Editing a nanobody against a GCN5-related N-acetyltransferase

The surface this nanobody covered was a mix of helices, strands and loops, with acidic side chains scattered among aromatic and greasy ones. It belongs to a GCN5-related N-acetyltransferase from Arcanobacterium. Every structure and binding outcome here was computed, not measured.

Target sequence: MKSLDSCVPATIAGYSVRIPPVSWAGRIADFDRGAFGRDAWPESLWRDELGGAERTYLLLEDEPDPLRSLGEIVAVGGVSYYDDAEILTIAVSPHFRRRGIGHQLLAALLNIAEFYGANRAFLEVRAAHKGVQKMYADAGFRQIAVRKRYYSDDDAVVMLRES

Starting nanobody: QVQLQESGGGLVQPGGSLRLSCAASGFTLSNYNMYWVRQAPEKGLEWVSTITASEGTTYYKDSVKGRFTVSRDNAKNTLYLQMNSLKPEDAAQYYCAAGLPRVPVTFRYRGQGTQVTVSS

Here is the predicted structure of the unmutated complex.
């Protein structure tokens, strides 16, 4: 069977791309906390996700500090392809926004899902997040529903992309 | 490798009580939003209750508020639903389910269910 590595780009927007090992769960959890605050995934959930089947996470990394073994996390994204694809997360560091990283990371995640045979991709995004909705629309997603949710302080827009 | 196993269902009279359990293996239950859903014959799945990851905030369908209580025991990796003042309309197959925070479109894991029957 061909390697997943064959469909993962070496770089996105000039930053190195890799599939992070499970041992990086703590590093990624710290990044996620900076991006999502109270909604961040804890380290133990990241261990489950990084080690889980039928999903892939990508990590973008800036140049390593000579005094550290690891570079700065630029972005993290994830996709599942159990049946239809689902975008699990896309987070870009505030220091690196407005460089097209989100769009390119999304495209890479969709390519991975297509490699594994998913013909449709779903996601959910807050109704108030119009800029994020536009990014998904530019990638071919369209709104298919609005959900009012008890455990959310906002409505959710469900979007679908067919390939 | 990942499983949710529901138990504690049975036959109960109207006004009675049951406590459902959902044992998780292969993942840490408290990292996920956990749900109770139910399905009566010839009906679709109906959401009953949620307990959120991390903080453990609880939510309930209006028709069960004050009668049902969702909780979890992290040491046992087990979710519970205490059901009091049961009514005939509560009779259903009850499932627990787990979903990723921020990704509520699909339940990542779901068990096989346990039957609750309410009749005199």
């Amino acid at each position: 069977m061909k390697s997943l590595d064959s469909c993962v780009p070496a770089t996105i927007a000039g930053y190195s791309v890799r599939i992070p090992p499970v041992s990086w769960a703590g590093r990624i959890a710290d990044f996620d906390r900076g991006a999502f605050g109270r909604d961040a995934w804890p380290e133990s959930l990241w261990r489950d996700e990084l080690g889980g089947a039928e999903r892939t996470y990508l990590l973008l990394e800036d140049e390593p500090d000579p005094l550290r073994s690891l570079g700065e996390i630029v972005a993290v994204g994830g996709v599942s392809y159990y049946d239809d694809a689902e975008i699990l997360t896309i987070a870009v560091s505030p220091h690196f926004r407005r460089r097209g990283i989100g769009h390119q990371l999304l495209a890479a995640l969709l390519n991975i899902a297509e490699f594994y045979g998913a013909n449709r991709a779903f996601l959910e995004v807050r109704a108030a997040h119009k800029g994020v909705q536009k990014m998904y629309a530019d990638a071919g997603f369209r709104q298919i529903a609005v959900r009012k949710r008890y455990y959310s302080d906002d409505d959710a827009v469900v979007m679908l992309r067919e390939s | 490798q990942v499983q949710l196993q529901e138990s504690g269902g049975g036959l109960v009279q109207p006004g009675g009580s049951l406590r459902l359990s959902c044992a998780a293996s292969g993942f840490t239950l408290s990292n996920y939003n956990m749900y109770w859903v139910r399905q009566a014959p010839e009906k679709g799945l109906e959401w009953v209750s949620t307990i959120t990851a991390s903080e453990g905030t609880t939510y309930y369908k209006d028709s069960v508020k004050g009668r049902f209580t969702v909780s979890r025991d992290n040491a046992k990796n087990t979710l519970y639903l205490q059901m009091n003042s049961l009514k005939p309309e509560d009779a259903a197959q009850y499932y627990c389910a787990a979903g990723l925070p921020r990704v509520p479109v699909t339940f990542r894991y779901r068990g096989q269910g346990t039957q609750v029957t309410v009749s005199s």

Numbering runs sequentially along each chain, without an antibody scheme. Edited residues are always the binder's, and CDR1, CDR2 and CDR3 are its binding loops.

The first mutant was V105→F, in CDR3, where valine grazed the target's E86 and R147. The binder was predicted to bind about as before. The phenylalanine only brushed R147, apparently finding little use for its bulk, and the starting design stayed.

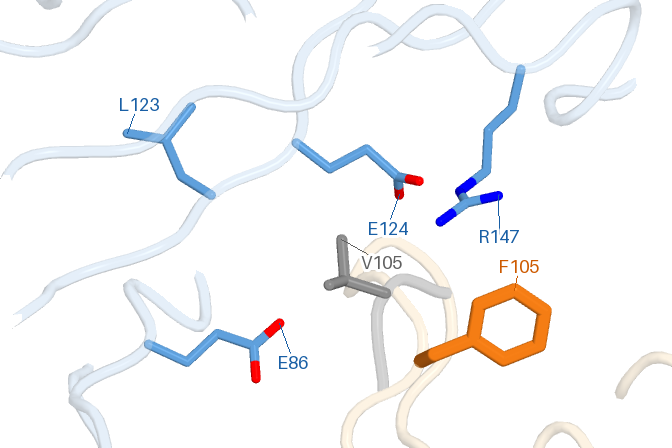
V105→F near target E86, E124 and R147, with the old side chain gray, the new one orange and target residues blue. Each close-up shows one of several predicted models, with close polar atoms joined by dashes; the discussion ignores those that don't recur across predictions.

Next door, P104→I replaced a proline resting against the target's E124. It strengthened the predicted interaction and became the best design so far. Isoleucine packed against target E124, R147 and Y150, while backbone hydrogen bonds formed from binder I104 and V105 to target E124, and from binder T106 to target E86. Proline restricts the backbone and lacks an amide hydrogen, so replacing it may have let the loop settle against the target's strands.

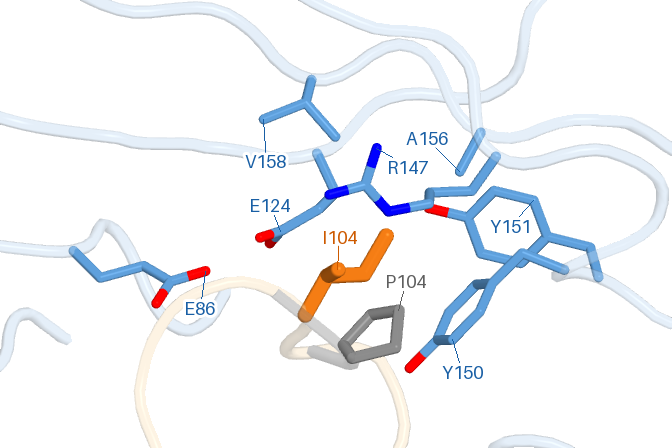
P104→I near target E86, E124, R147 and Y150.

R102→L changed a CDR3 arginine that formed a salt bridge with target D32, hydrogen-bonded to T89 and the backbone of D39, and lay against F36 and W41. What it produced was far weaker predicted binding. No reliable pose emerged, but leucine presumably could not replace arginine's charge and hydrogen bonds.

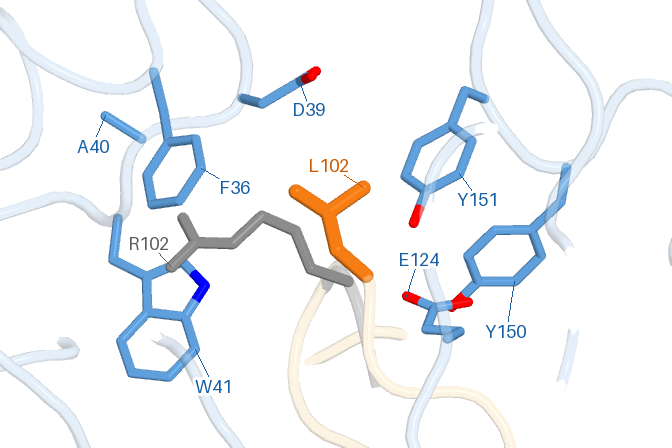
R102→L near target F36, D39 and W41.

R108→D reversed a CDR3 charge that paired with the target's E49 while lying beside its positive R55. Predicted engagement fell far below the best design so far. Aspartate only skimmed target R55, S80, Y82 and L88, suggesting that the lost salt bridge mattered more than any relief from repulsion.

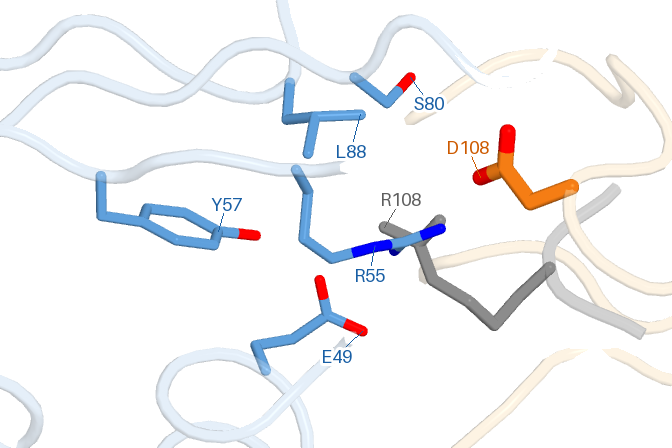
R108→D near target E49, R55 and S80.

P101→L swapped a CDR3 proline that nestled against target W41 and L45, with a backbone hydrogen bond to W41. It left the binder expected to bind much less tightly. With no dependable pose to inspect, one guess is that this proline held the loop in a useful shape.

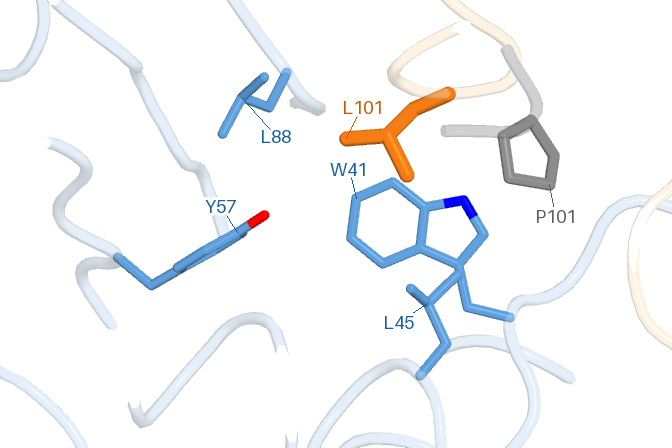
P101→L near target W41 and L45.

L100→Y enlarged the neighboring leucine, which touched target W41, L45 and E49. This mutant's computed binding greatly underperformed the best design so far. Tyrosine kept those partners, reached target L88 and hydrogen-bonded to E49, but the binder shifted. Its P101 and R102 lost hydrogen bonds to target W41, D39 and Y150, so fitting the larger ring probably came at its neighbors' expense.

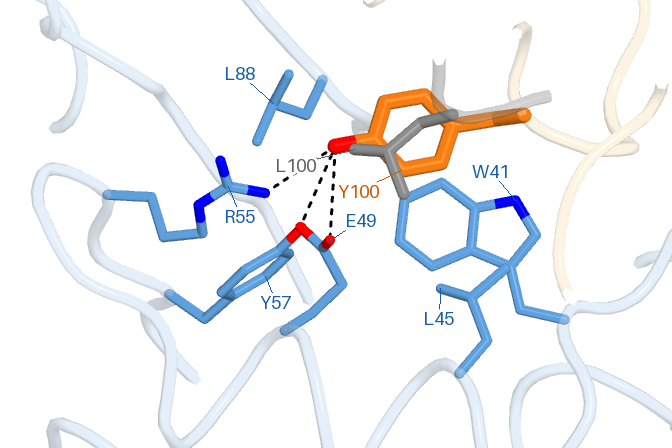
L100→Y near target W41, L45, E49 and L88.

In CDR1, N33→S shortened an asparagine that made only glancing contact with target Y150. The binder was now predicted to bind far less readily. Serine found no lasting partner, and elsewhere CDR1 gained hydrogen bonds while CDR3 lost contacts. The small local change does not explain so large a drop.

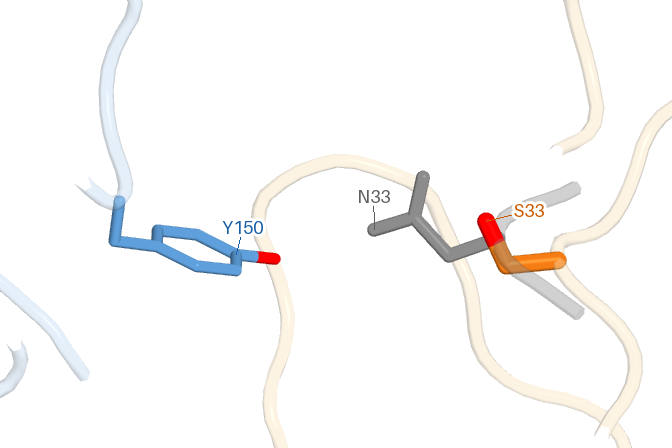
N33→S near target Y150.

V103→R replaced a CDR3 valine that sat against target E86 and L88 and made a backbone hydrogen bond to Y150. It weakened the modelled interaction. Arginine kept L88 and hydrogen-bonded to the backbone of target I87, but the pose moved and binder I104 lost its packing with target E124 and R147. The long side chain was likely awkward to accommodate.

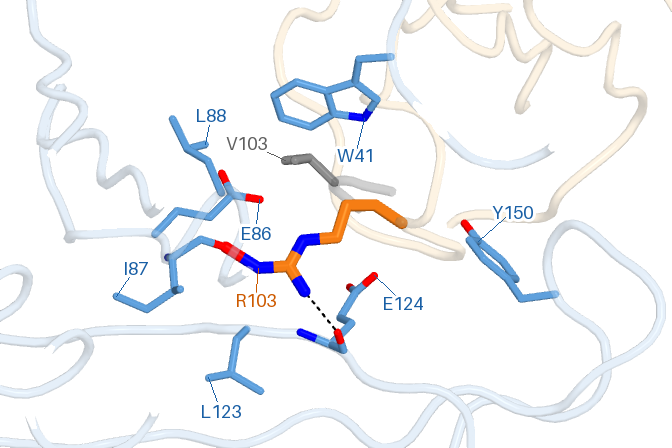
V103→R near target E86, I87 and L88.

V105→F was then tried with I104 in place, where valine touched target F122 and made backbone hydrogen bonds to E86 and E124. The result was tighter predicted binding, and the edit was carried forward. Phenylalanine packed against target E86, F122 and V158, and binder T106 gained a hydrogen bond to target S80. Only P104→I separated this mutant from the first, so that edit had probably positioned the loop for the ring to reach this hydrophobic patch.

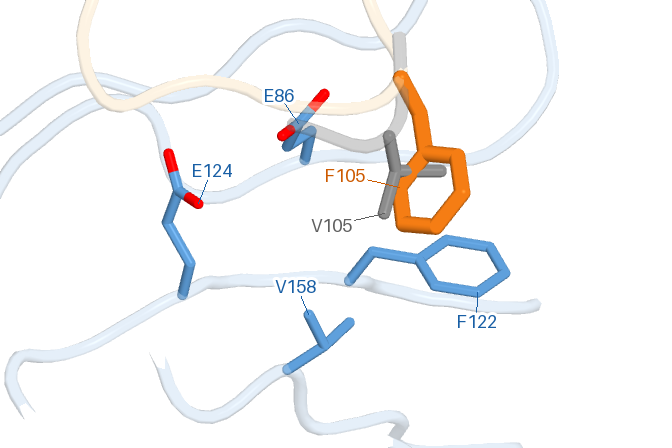
V105→F near target E86, F122 and V158.

N33→F + L100→G + R108→G altered a light contact with target Y150, the packing against W41 and L45, and the salt bridge to E49. Predicted engagement was sharply reduced relative to the best design so far, with no trustworthy pose. The glycines may have stripped away contacts and loosened CDR3, but no single edit can be blamed.

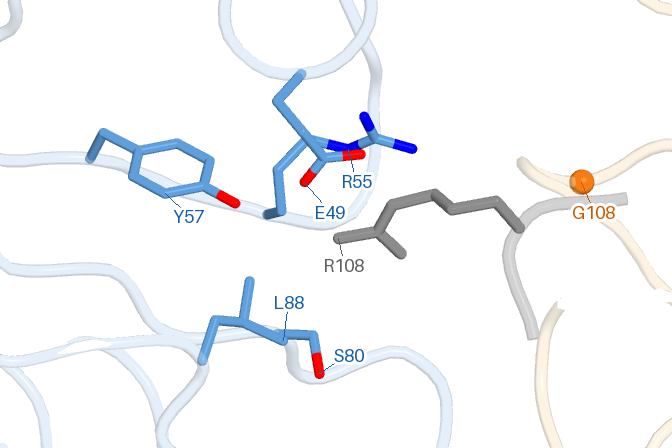
R108→G near target E49 and R55, with the mutant laid onto the earlier design's pose.

N31→Q + I104→L + R108→W changed a CDR1 residue hydrogen-bonded to target S44, the isoleucine against target E124, R147 and Y150, and the arginine paired with target E49. Together they left the binder predicted to bind far less tightly. It could not be placed with confidence, so the cause remained unclear.

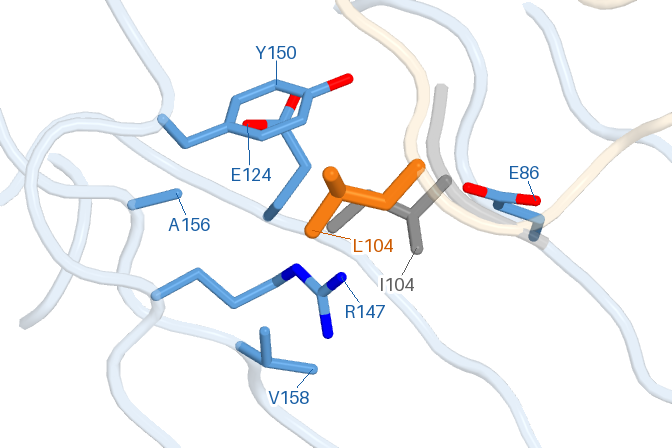
I104→L near target E124, R147 and Y150.

T28→I + N31→D + S54→N spanned CDR1 and CDR2. Binder N31 touched target P42 and hydrogen-bonded to S44, while the other two had no consistent partners. The mutant's predicted binding outperformed the best design so far, and all three edits were kept. Binder D31 retained those contacts and added target L45, despite sitting near the target's negative D48. Binder I28 brushed target S44, and binder N54 stayed unengaged. Closer CDR1 packing may have helped, though the edits' contributions cannot be separated.

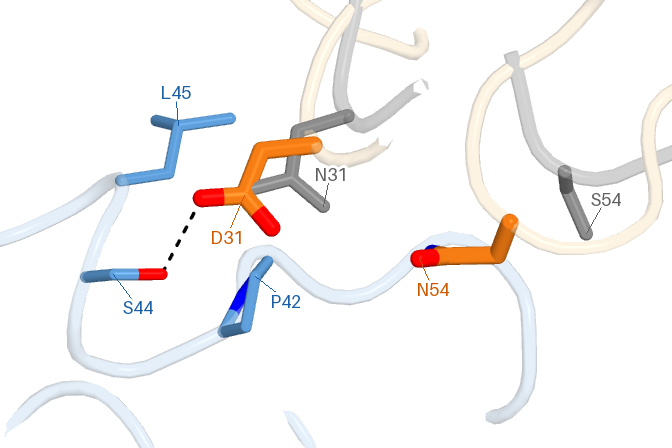
N31→D + S54→N, shown with target P42, S44 and L45.

R108→Q neutralized the arginine lying against target E49 and R55. The binder was now expected to bind much less readily. Glutamine hydrogen-bonded to R55, but the salt bridge vanished, and binder T106 lost hydrogen bonds to target S80 and E86. The charge pair may have steadied this end of CDR3.

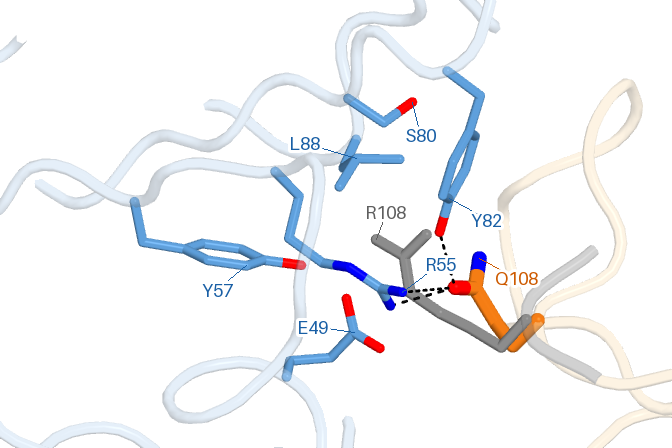
R108→Q near target E49, R55 and S80.

D31→V + Y32→K + Y109→R replaced the aspartate bonded to target S44, a CDR1 tyrosine that touched target L45 and hydrogen-bonded to D48, and a CDR3 tyrosine that grazed D48. The combination greatly weakened the predicted interaction. No convincing pose resulted, so the loss of CDR1's hydrogen bonds is only a possible explanation.

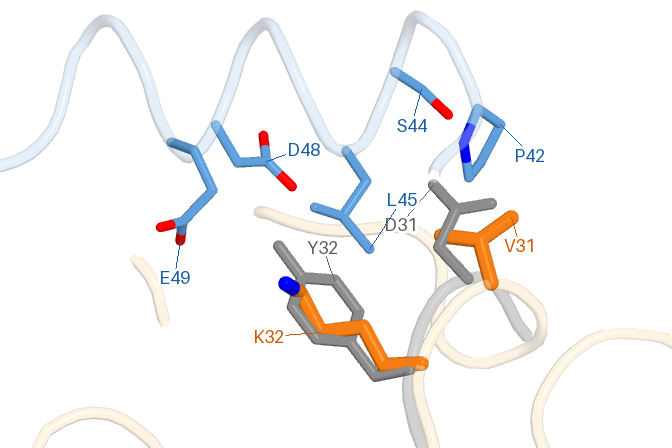
D31→V + Y32→K near target S44, L45 and D48.

D31→M changed only the aspartate, with its contacts to target P42, S44 and L45. It produced far weaker computed binding. Methionine kept just the P42 contact, although hydrogen bonds appeared elsewhere. Asparagine and aspartate had both bonded to S44, suggesting that this site suits a short polar side chain.

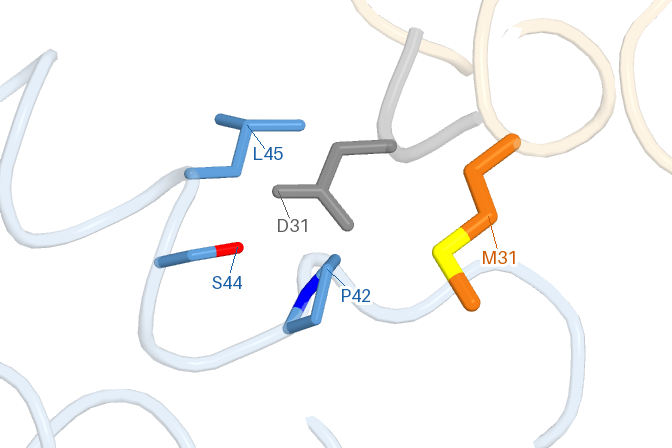
D31→M near target P42, S44 and L45.

R108→Y put an aromatic ring in place of the arginine salt-bridged to target E49. Predicted engagement dropped far below the best design so far. Tyrosine hydrogen-bonded to E49 and packed against target E49, R55 and Y82, yet these neutral contacts seemingly could not stand in for a positive charge.

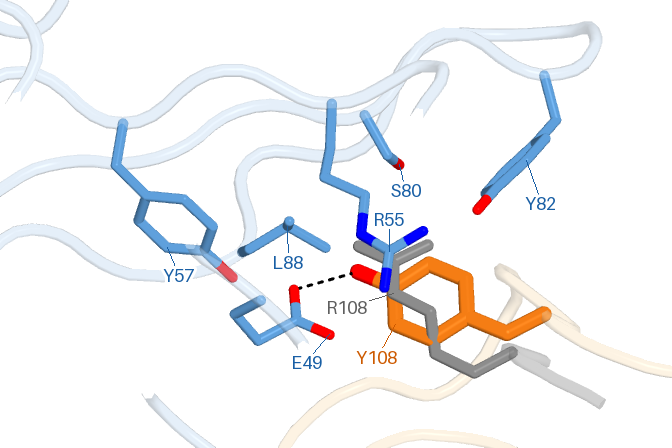
R108→Y near target E49, R55 and Y82.

The best design overall carried T28→I + N31→D + S54→N + P104→I + V105→F. It was predicted to bind far better than the starting nanobody, with a confidently modelled interface.

Final sequence: QVQLQESGGGLVQPGGSLRLSCAASGFILSDYNMYWVRQAPEKGLEWVSTITANEGTTYYKDSVKGRFTVSRDNAKNTLYLQMNSLKPEDAAQYYCAAGLPRVIFTFRYRGQGTQVTVSS

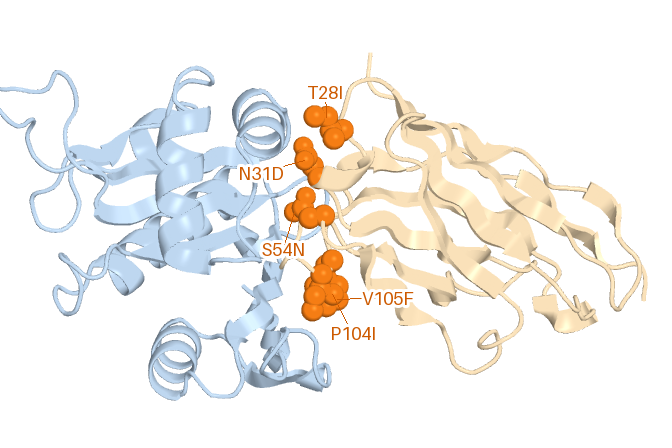
The final complex, with the target pale blue, the binder pale orange and side chains that differ from the start as orange spheres.

Against this target, the predictions favor an interface carried mainly by CDR3. At binder positions 100, 101 and 103, they favor leucine, proline and valine, modest hydrophobic side chains that cover target W41, L45 and L88. They favor arginines at 102 and 108, paired with target D32 and E49. Isoleucine at 104 suits the surface around target E124, and with it in place, phenylalanine at 105 can reach target F122 and V158. In CDR1, they favor a short polar residue at 31 that can hydrogen-bond to target S44, with asparagine retained at 33. They argue against removing either arginine's charge, replacing the proline at 101, putting a greasy side chain at 31, or adding bulk at 100 or 103, where new contacts came with a shifted pose.